# Tuning a nanobody against a GGDEF domain-containing protein

The target is a GGDEF domain-containing protein from Mycolicibacterium.

Target sequence, possibly a single domain: MVADIDHFKAVNDTAGHSGGDKVLIAFARVLIDAVGDGQPVGRIGGEEFAVLLAGTGLDAAVACAENIRTRVSAQTVDLSGGIASFTASFGIASGAAQSQLTHLVESADKALYKAKAAGRNQVSVGY

Starting nanobody, numbered sequentially rather than by an antibody scheme: QVQLAESGGGLVQAGGSLRLSCAASGRGFSFFDQGWFRQAPGKERDFVAGIYILRGSTYYADSVKGRFTITRDNYKNTLYLQMDSLKPEDTAVYYCKGLLVERLTRDVSLVWGQGTLVTVSS

Folding the sequences together gives this model.
């Protein structure tokens, strides 16, 4: 699963880097809480995170991503000039246990691009 | 509790080199990413270089590309900044920063070091 914070550049432009940092912490916290112990979570870009859902079927991974998406949209963050909310978009790819992590991330990235192109704040699956 | 400690700052002639270190102390945490920032007198703190821990991918401010190299020693849990072809405008206090999660509490936080002074003389 690859996730990207929607409109993160706009957050930095409006609230500065300290505002962007608050959004990153809030987002990372939702990811960590939702996936539980033993599931790797990593930052792969300025606004992008990856989660490896080991031993998880595709339908369960989609349900996990939808749960995260909903919880993120319910977050509020105290930015200079007021309280803000944000959303995230998600790409899901699955593969065999021996699959290269880079290949899985690339496939999930293509699915993520579809979610963004379709209007953001949604989950897309790559096949 | 995680603490970051910078070292390796000092006085150097223009065109010279320095290597900064940032040691992370504490147990039971993982970084999402780490980076270097700098603050010149009377200026805001500016981004210098960063590394995303999962992929090991690095990124740089335009003003330091080709001159500075960020690296990380996973065994020592230490971040480095190799600074080459130093210029007087590189004079600043250099800070390291990390976004991290504590394994037991699952708390997510940002941590800053105390800074190390780099002075580049002409």
């Amino acid at each position: 699963m690859v996730a990207d914070i929607d409109h993160f550049k706009a957050v930095n432009d409006t609230a500065g880097h300290s505002g962007g940092d608050k959004v990153l912490i809030a987002f990372a916290r939702v990811l960590i809480d939702a996936v539980g112990d033993g599931q790797p979570v990593g930052r792969i870009g300025g606004e992008e995170f990856a989660v490896l859902l080991a031993g998880t079927g595709l339908d369960a991974a989609v349900a996990c991503a939808e749960n995260i998406r909903t919880r993120v949209s319910a977050q509020t963050v105290d930015l200079s000039g007021g309280i803000a909310s944000f959303t995230a978009s998600f790409g899901i790819a699955s593969g065999a246990a021996q699959s290269q992590l880079t290949h899985l991330v690339e496939s999930a990235d293509k699915a993520l691009y579809k979610a963004k192109a379709a209007g953001r704040n949604q989950v897309s699956v790559g096949y | 509790q995680v603490q970051l400690a910078e070292s390796g700052g000092g006085l150097v002639q223009a065109g010279g080199s320095l290597r900064l270190s940032c040691a992370a102390s504490g147990r039971g945490f993982s970084f999402f990413d780490q980076g270097w920032f700098r603050q010149a007198p009377g200026k805001e703190r500016d981004f210098v270089a960063g590394i995303y821990i999962l992929r090991g991918s690095t990124y740089y401010a335009d003003s330091v590309k080709g001159r500075f190299t960020i690296t990380r020693d996973n065994y020592k849990n230490t971040l480095y900044l190799q600074m080459d072809s130093l210029k007087p405008e590189d004079t600043a206090v250099y800070y390291c920063k990390g976004l991290l999660v504590e394994r037991l509490t699952r708390d997510v936080s940002l941590v800053w070091g105390q800074g190390t002074l780099v002075t580049v003389s002409s």

All structures and binding changes described here are computed predictions, not measurements.

## 1. F32I + T105A

Problem: Binder F32, in CDR1, rests against target A28, I32, V41, G42 and F49, while T105, in CDR3, makes no lasting contact. What happens when they become isoleucine and alanine?

Solution: The variant ranks far worse than the start, which remains the working design. It cannot be placed reliably on the target. Losing the well-packed ring is the likelier cause, though the mutations are not separated here.

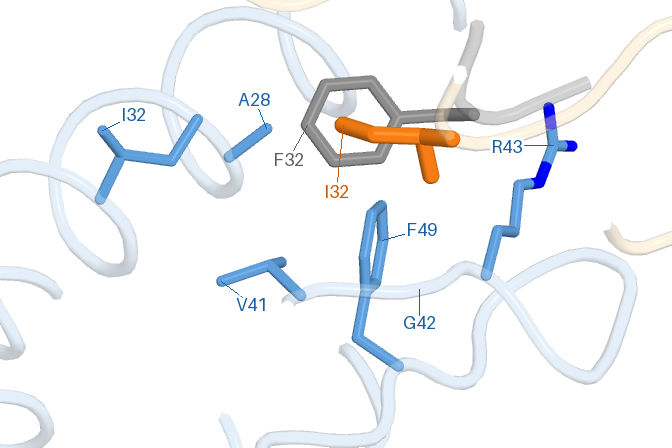
Binder F32I, with the old side chain gray, the new one orange, and target A28, I32, V41, G42, R43 and F49 blue. The close-ups each come from a single predicted structure, whose polar contacts are dashed; the text goes by what most predictions agree on, which may be fewer bonds.

## 2. V108T

Problem: Binder V108, in CDR3, sits against I25, A28 and R29 on a target helix. How does the similarly shaped threonine compare?

Solution: Predicted affinity decreases sharply, and no dependable binding arrangement emerges. Threonine swaps a methyl for a hydroxyl, which probably pays a penalty for leaving water to enter a largely nonpolar contact.

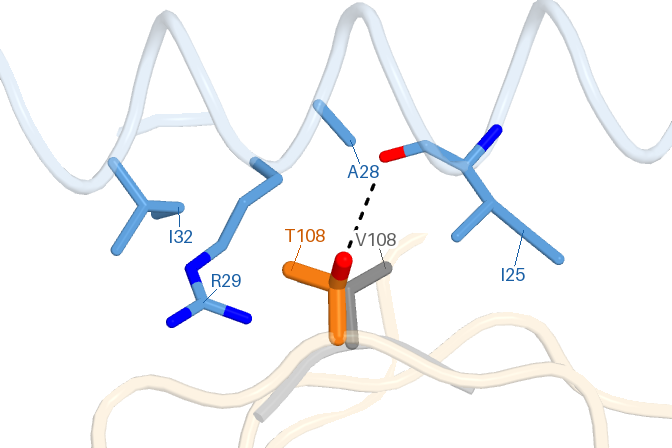
Binder V108T beside target I25, A28, R29 and I32.

## 3. V108P

Problem: What if binder V108, lying against target I25, A28 and R29, becomes proline instead?

Solution: This variant ranks far lower, and its position on the target is uncertain. Proline is nonpolar, but it restricts the backbone and removes an amide hydrogen, so it may distort this stretch of CDR3.

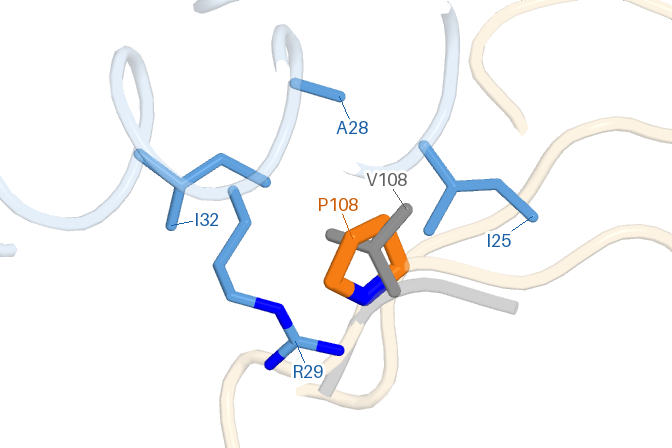
Binder V108P with target I25, A28, R29 and I32.

## 4. D33A + S57A

Problem: Binder D33, in CDR1, lies against target R43 and forms a salt bridge with it. Binder S57, in CDR2, only grazes target I44. What does alanine at both positions do?

Solution: The pair ranks much worse and yields no trustworthy complex. Removing the charge partner of target R43 is a plausible cause, although a contribution from S57A cannot be excluded.

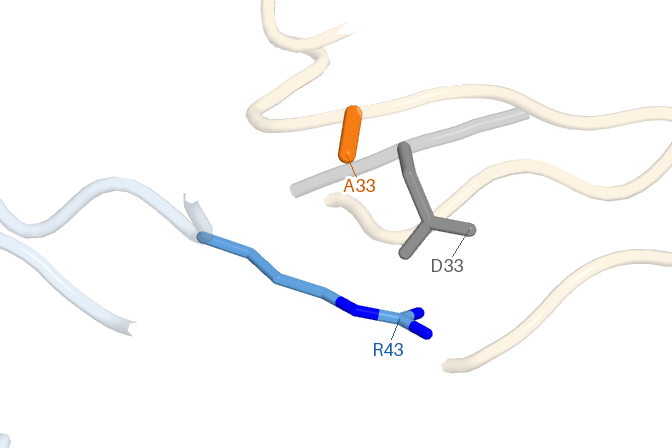
Binder D33A next to target R43.

## 5. F32L

Problem: The ring of binder F32 contacts target A28, I32, V41, G42 and F49. How does leucine fare in its place?

Solution: Predicted affinity decreases, so the working design is still the start. Leucine only brushes target V41, G42, R43 and F49, and the packing against A28 and I32 is gone. Hydrophobicity alone seems insufficient, as this surface appears to need the ring's breadth.

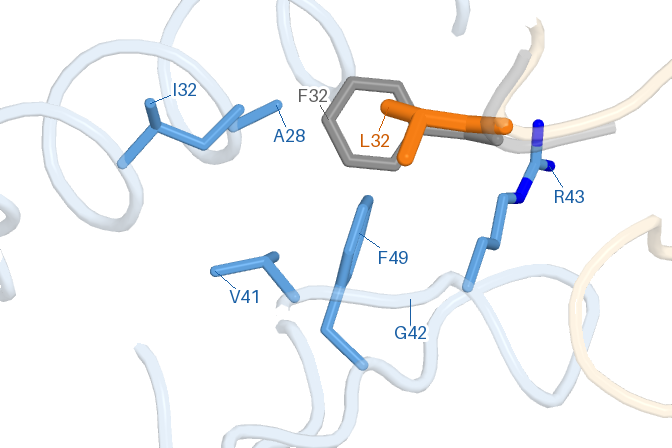
Binder F32L among target A28, I32, V41, G42, R43 and F49.

## 6. L54F + R106H

Problem: Binder L54, in CDR2, touches target G42 and I44. Binder R106, in CDR3, leans on target I32, hydrogen-bonds to the backbone of I32 and G36, and forms a salt bridge with D37. What follows from changing them to phenylalanine and histidine?

Solution: The variant ranks better and becomes the working design. Binder F54 keeps leucine's contacts and also reaches target A50, L52 and L101. Binder H106 lies against target R29 and I32, makes a backbone hydrogen bond to R29, and hydrogen-bonds to target D33 and D37. Wider nonpolar packing, the new polar network or both could explain the gain.

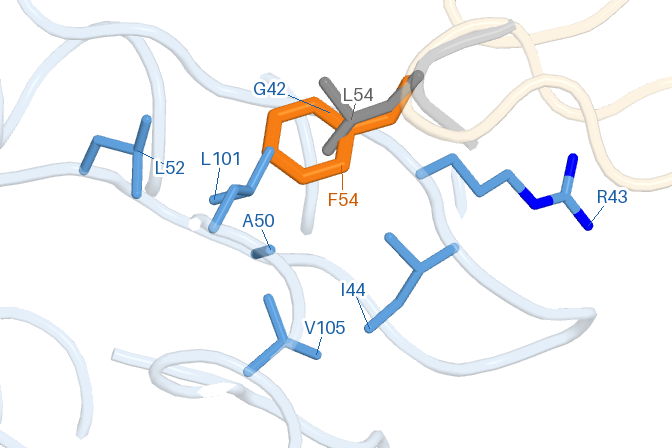
Binder L54F with target G42, R43, I44, A50, L52, L101 and V105.

## 7. I53Q

Problem: Binder I53, in CDR2, makes only glancing contact with target R43. What is the effect of glutamine here?

Solution: It ranks lower than the working design. Glutamine finds no stable target partner, and binder F32 loses its packing against target G42. Isoleucine may help indirectly, by holding neighboring loops in shape.

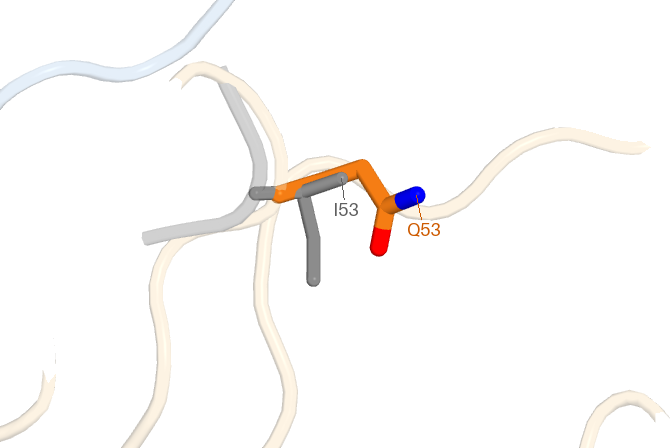
Binder I53Q, with no target residue near enough to be drawn.

## 8. V101F

Problem: Binder V101, in CDR3, touches target I32. Does a larger, aromatic side chain change the ranking?

Solution: The ranking is essentially unchanged, and valine stays. Phenylalanine still meets target I32. Elsewhere, binder F54 gains contact with target P40 and V41, and binder H106 now packs against target D33. These additions bring no evident benefit, and the contacts alone do not explain why.

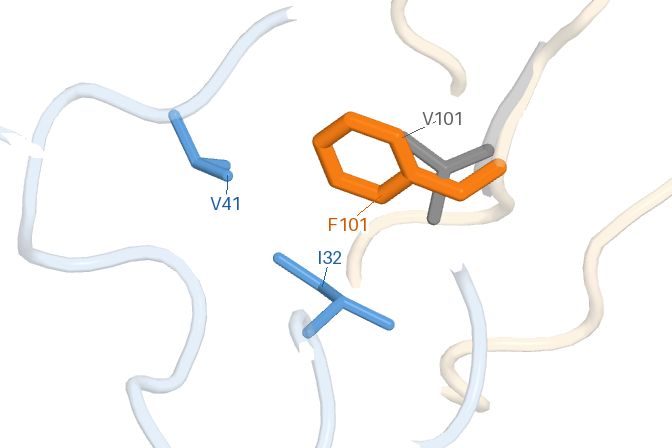
Binder V101F near target I32 and V41.

## 9. D33S

Problem: Binder D33 pairs its negative charge with target R43. What happens with serine, which is polar but neutral?

Solution: Predicted affinity decreases greatly, and the binder has no reliable placement. This single mutation points to the salt bridge as an anchor that a short, uncharged side chain probably cannot replace.

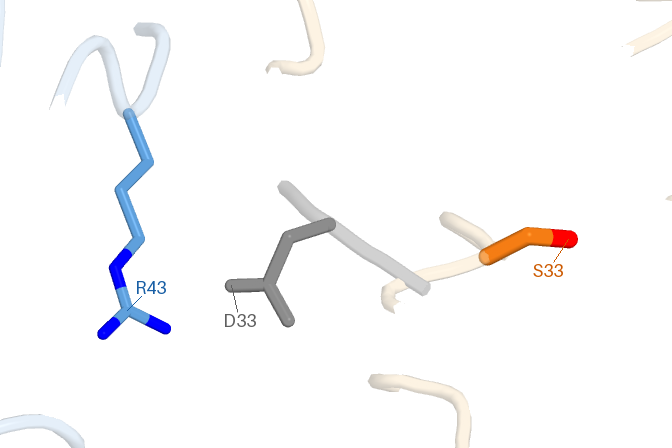
Binder D33S beside target R43, with the variant laid onto the working design's pose.

## 10. L99G

Problem: Binder L99, in CDR3, lightly brushes target I25 and R43. What does removing its side chain do?

Solution: The glycine variant ranks far worse, with no convincing bound structure. The leucine's faint contacts hardly account for so large a loss. It may fill space at the interface or support CDR3, which glycine would also make more flexible.

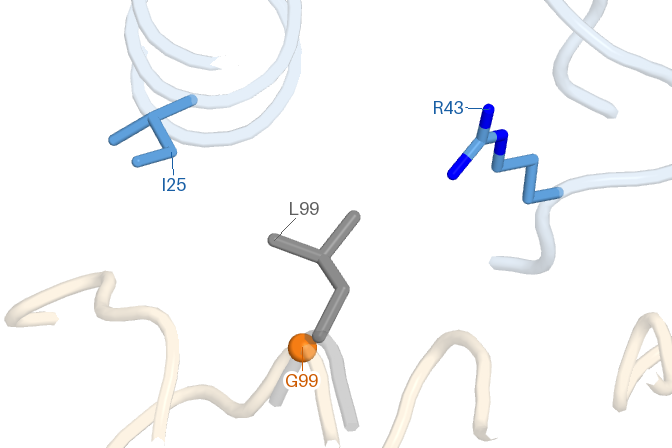
Binder L99G with target I25 and R43.

## 11. F32L + H106G

Problem: Binder F32 covers target A28, I32, V41, G42 and F49. Binder H106 touches target R29 and I32 and hydrogen-bonds to R29, D33 and D37. How do leucine and glycine, respectively, compare?

Solution: Together they rank much lower, and the complex cannot be modelled with confidence. F32L alone causes a milder loss in the starting design, which suggests that removing histidine's interactions adds to the damage. The backgrounds differ, however, so the comparison is imperfect.

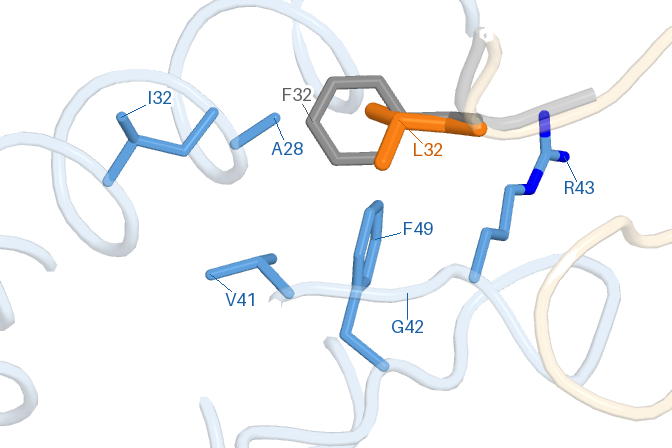
The binder's F32L mutation with target A28, I32, V41, G42, R43 and F49.

## 12. L99E

Problem: Binder L99 sits just within reach of target I25 and the positively charged R43. What does a negatively charged glutamate do there?

Solution: Predicted affinity decreases steeply, and no credible binding geometry is found. The cost of burying a charge beside nonpolar target I25 probably outweighs any attraction to R43, which already has binder D33 as a partner.

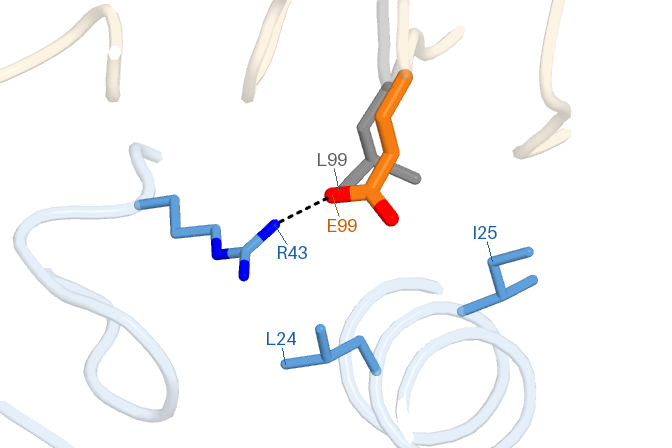
Binder L99E near target L24, I25 and R43.

## 13. L99F

Problem: Given the same light contact of binder L99 with target I25 and R43, how does phenylalanine fare?

Solution: It ranks higher, and L99F joins the working design. The ring settles against target L24, I25, R43 and F49. Meanwhile binder F32 gives up target G42 and F49, and binder F54 gives up target L101. The larger nonpolar side chain seems to fill a space that leucine occupies only loosely, enough to outweigh those losses.

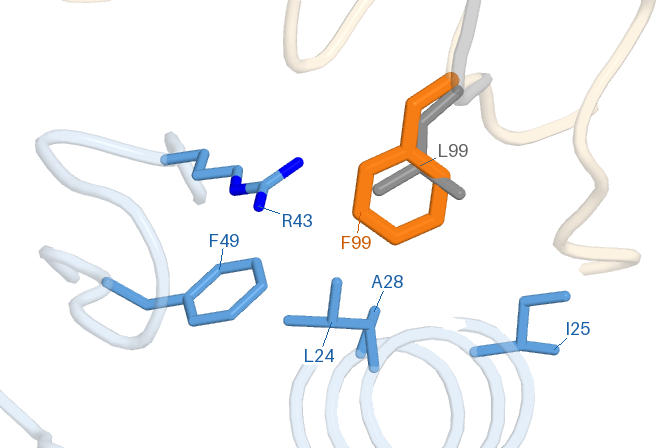
Binder L99F among target L24, I25, A28, R43 and F49.

## 14. V108M

Problem: Binder V108 rests on target I25, A28 and R29. What happens with methionine, also nonpolar but longer and more flexible?

Solution: The variant ranks far worse than the working design. Methionine contacts target A28, R29 and I32, leaving I25. Binder F99 loses target R43 and F49, and binder V101 loses target I32. New packing of binder F32 against target R43 and F49, and of binder Y52 against target G46, does not compensate. The extra length likely unsettles the surrounding fit.

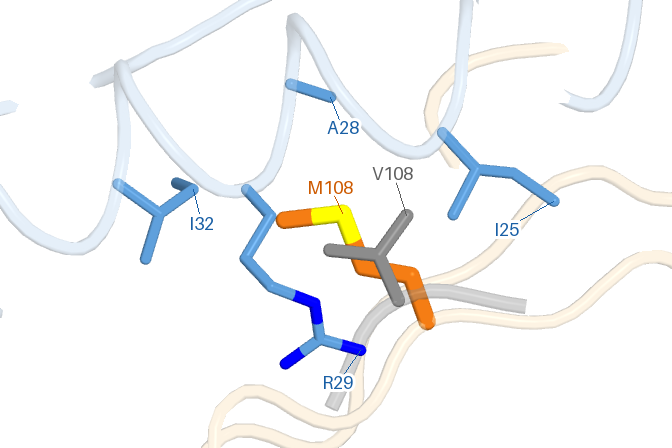
Binder V108M alongside target I25, A28, R29 and I32.

## 15. Y52K

Problem: Binder Y52, in CDR2, lies along target R43, I44 and G45 and hydrogen-bonds to the backbone of G46. How does lysine compare?

Solution: Predicted affinity decreases by a wide margin, so tyrosine stays. Lysine still touches target R43 and G45, but loses the I44 contact and the hydrogen bond. It also brings a positive charge close to R43, and that repulsion probably adds to the loss.

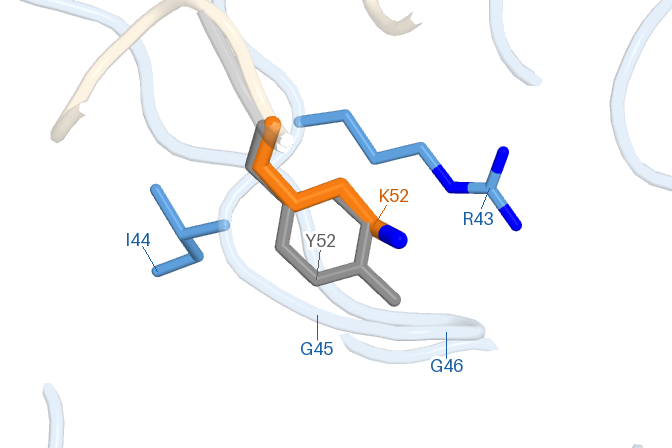
Binder Y52K with target R43, I44, G45 and G46.

## The final design and what the predictions favor

The best design carries L54F + L99F + R106H and ranks far better than the start. Confidence in its predicted interface is moderate.

Final sequence: QVQLAESGGGLVQAGGSLRLSCAASGRGFSFFDQGWFRQAPGKERDFVAGIYIFRGSTYYADSVKGRFTITRDNYKNTLYLQMDSLKPEDTAVYYCKGFLVERLTHDVSLVWGQGTLVTVSS

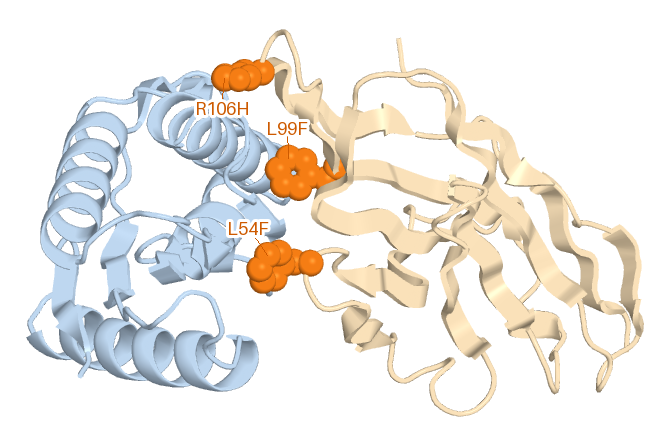
The whole final complex, with the target pale blue, the binder pale orange, and side chains that differ from the start as orange spheres.

The predictions favor aromatic side chains over the nonpolar surface formed by the target's helix and neighboring strands. Binder F32 covers target A28, I32 and V41, while binder F99 meets target L24, I25, R43 and F49. Binder F54, against target G42, I44 and A50, is favored together with H106, which hydrogen-bonds to target R29, D33 and D37, though their separate contributions are unknown.

Around target R43, the preferred binder residues are an acidic D33 and a tyrosine at 52 that also reaches the backbone of target G46. Against the target helix, binder position 108 does best with compact, nonpolar valine. Binder K97 forms a salt bridge with target D21, and binder R55 and L110 add packing, but no variant tests these positions.

The predictions argue against trading the binder's ring at 32 for an aliphatic side chain, neutralizing 33, or placing lysine at 52, glutamine at 53, or glycine or glutamate at 99. At 108, they disfavor a hydroxyl, a proline and extra length. Added bulk is favored only where there appears to be space to fill: it helps at 99, makes little difference at 101 and hurts badly at 108.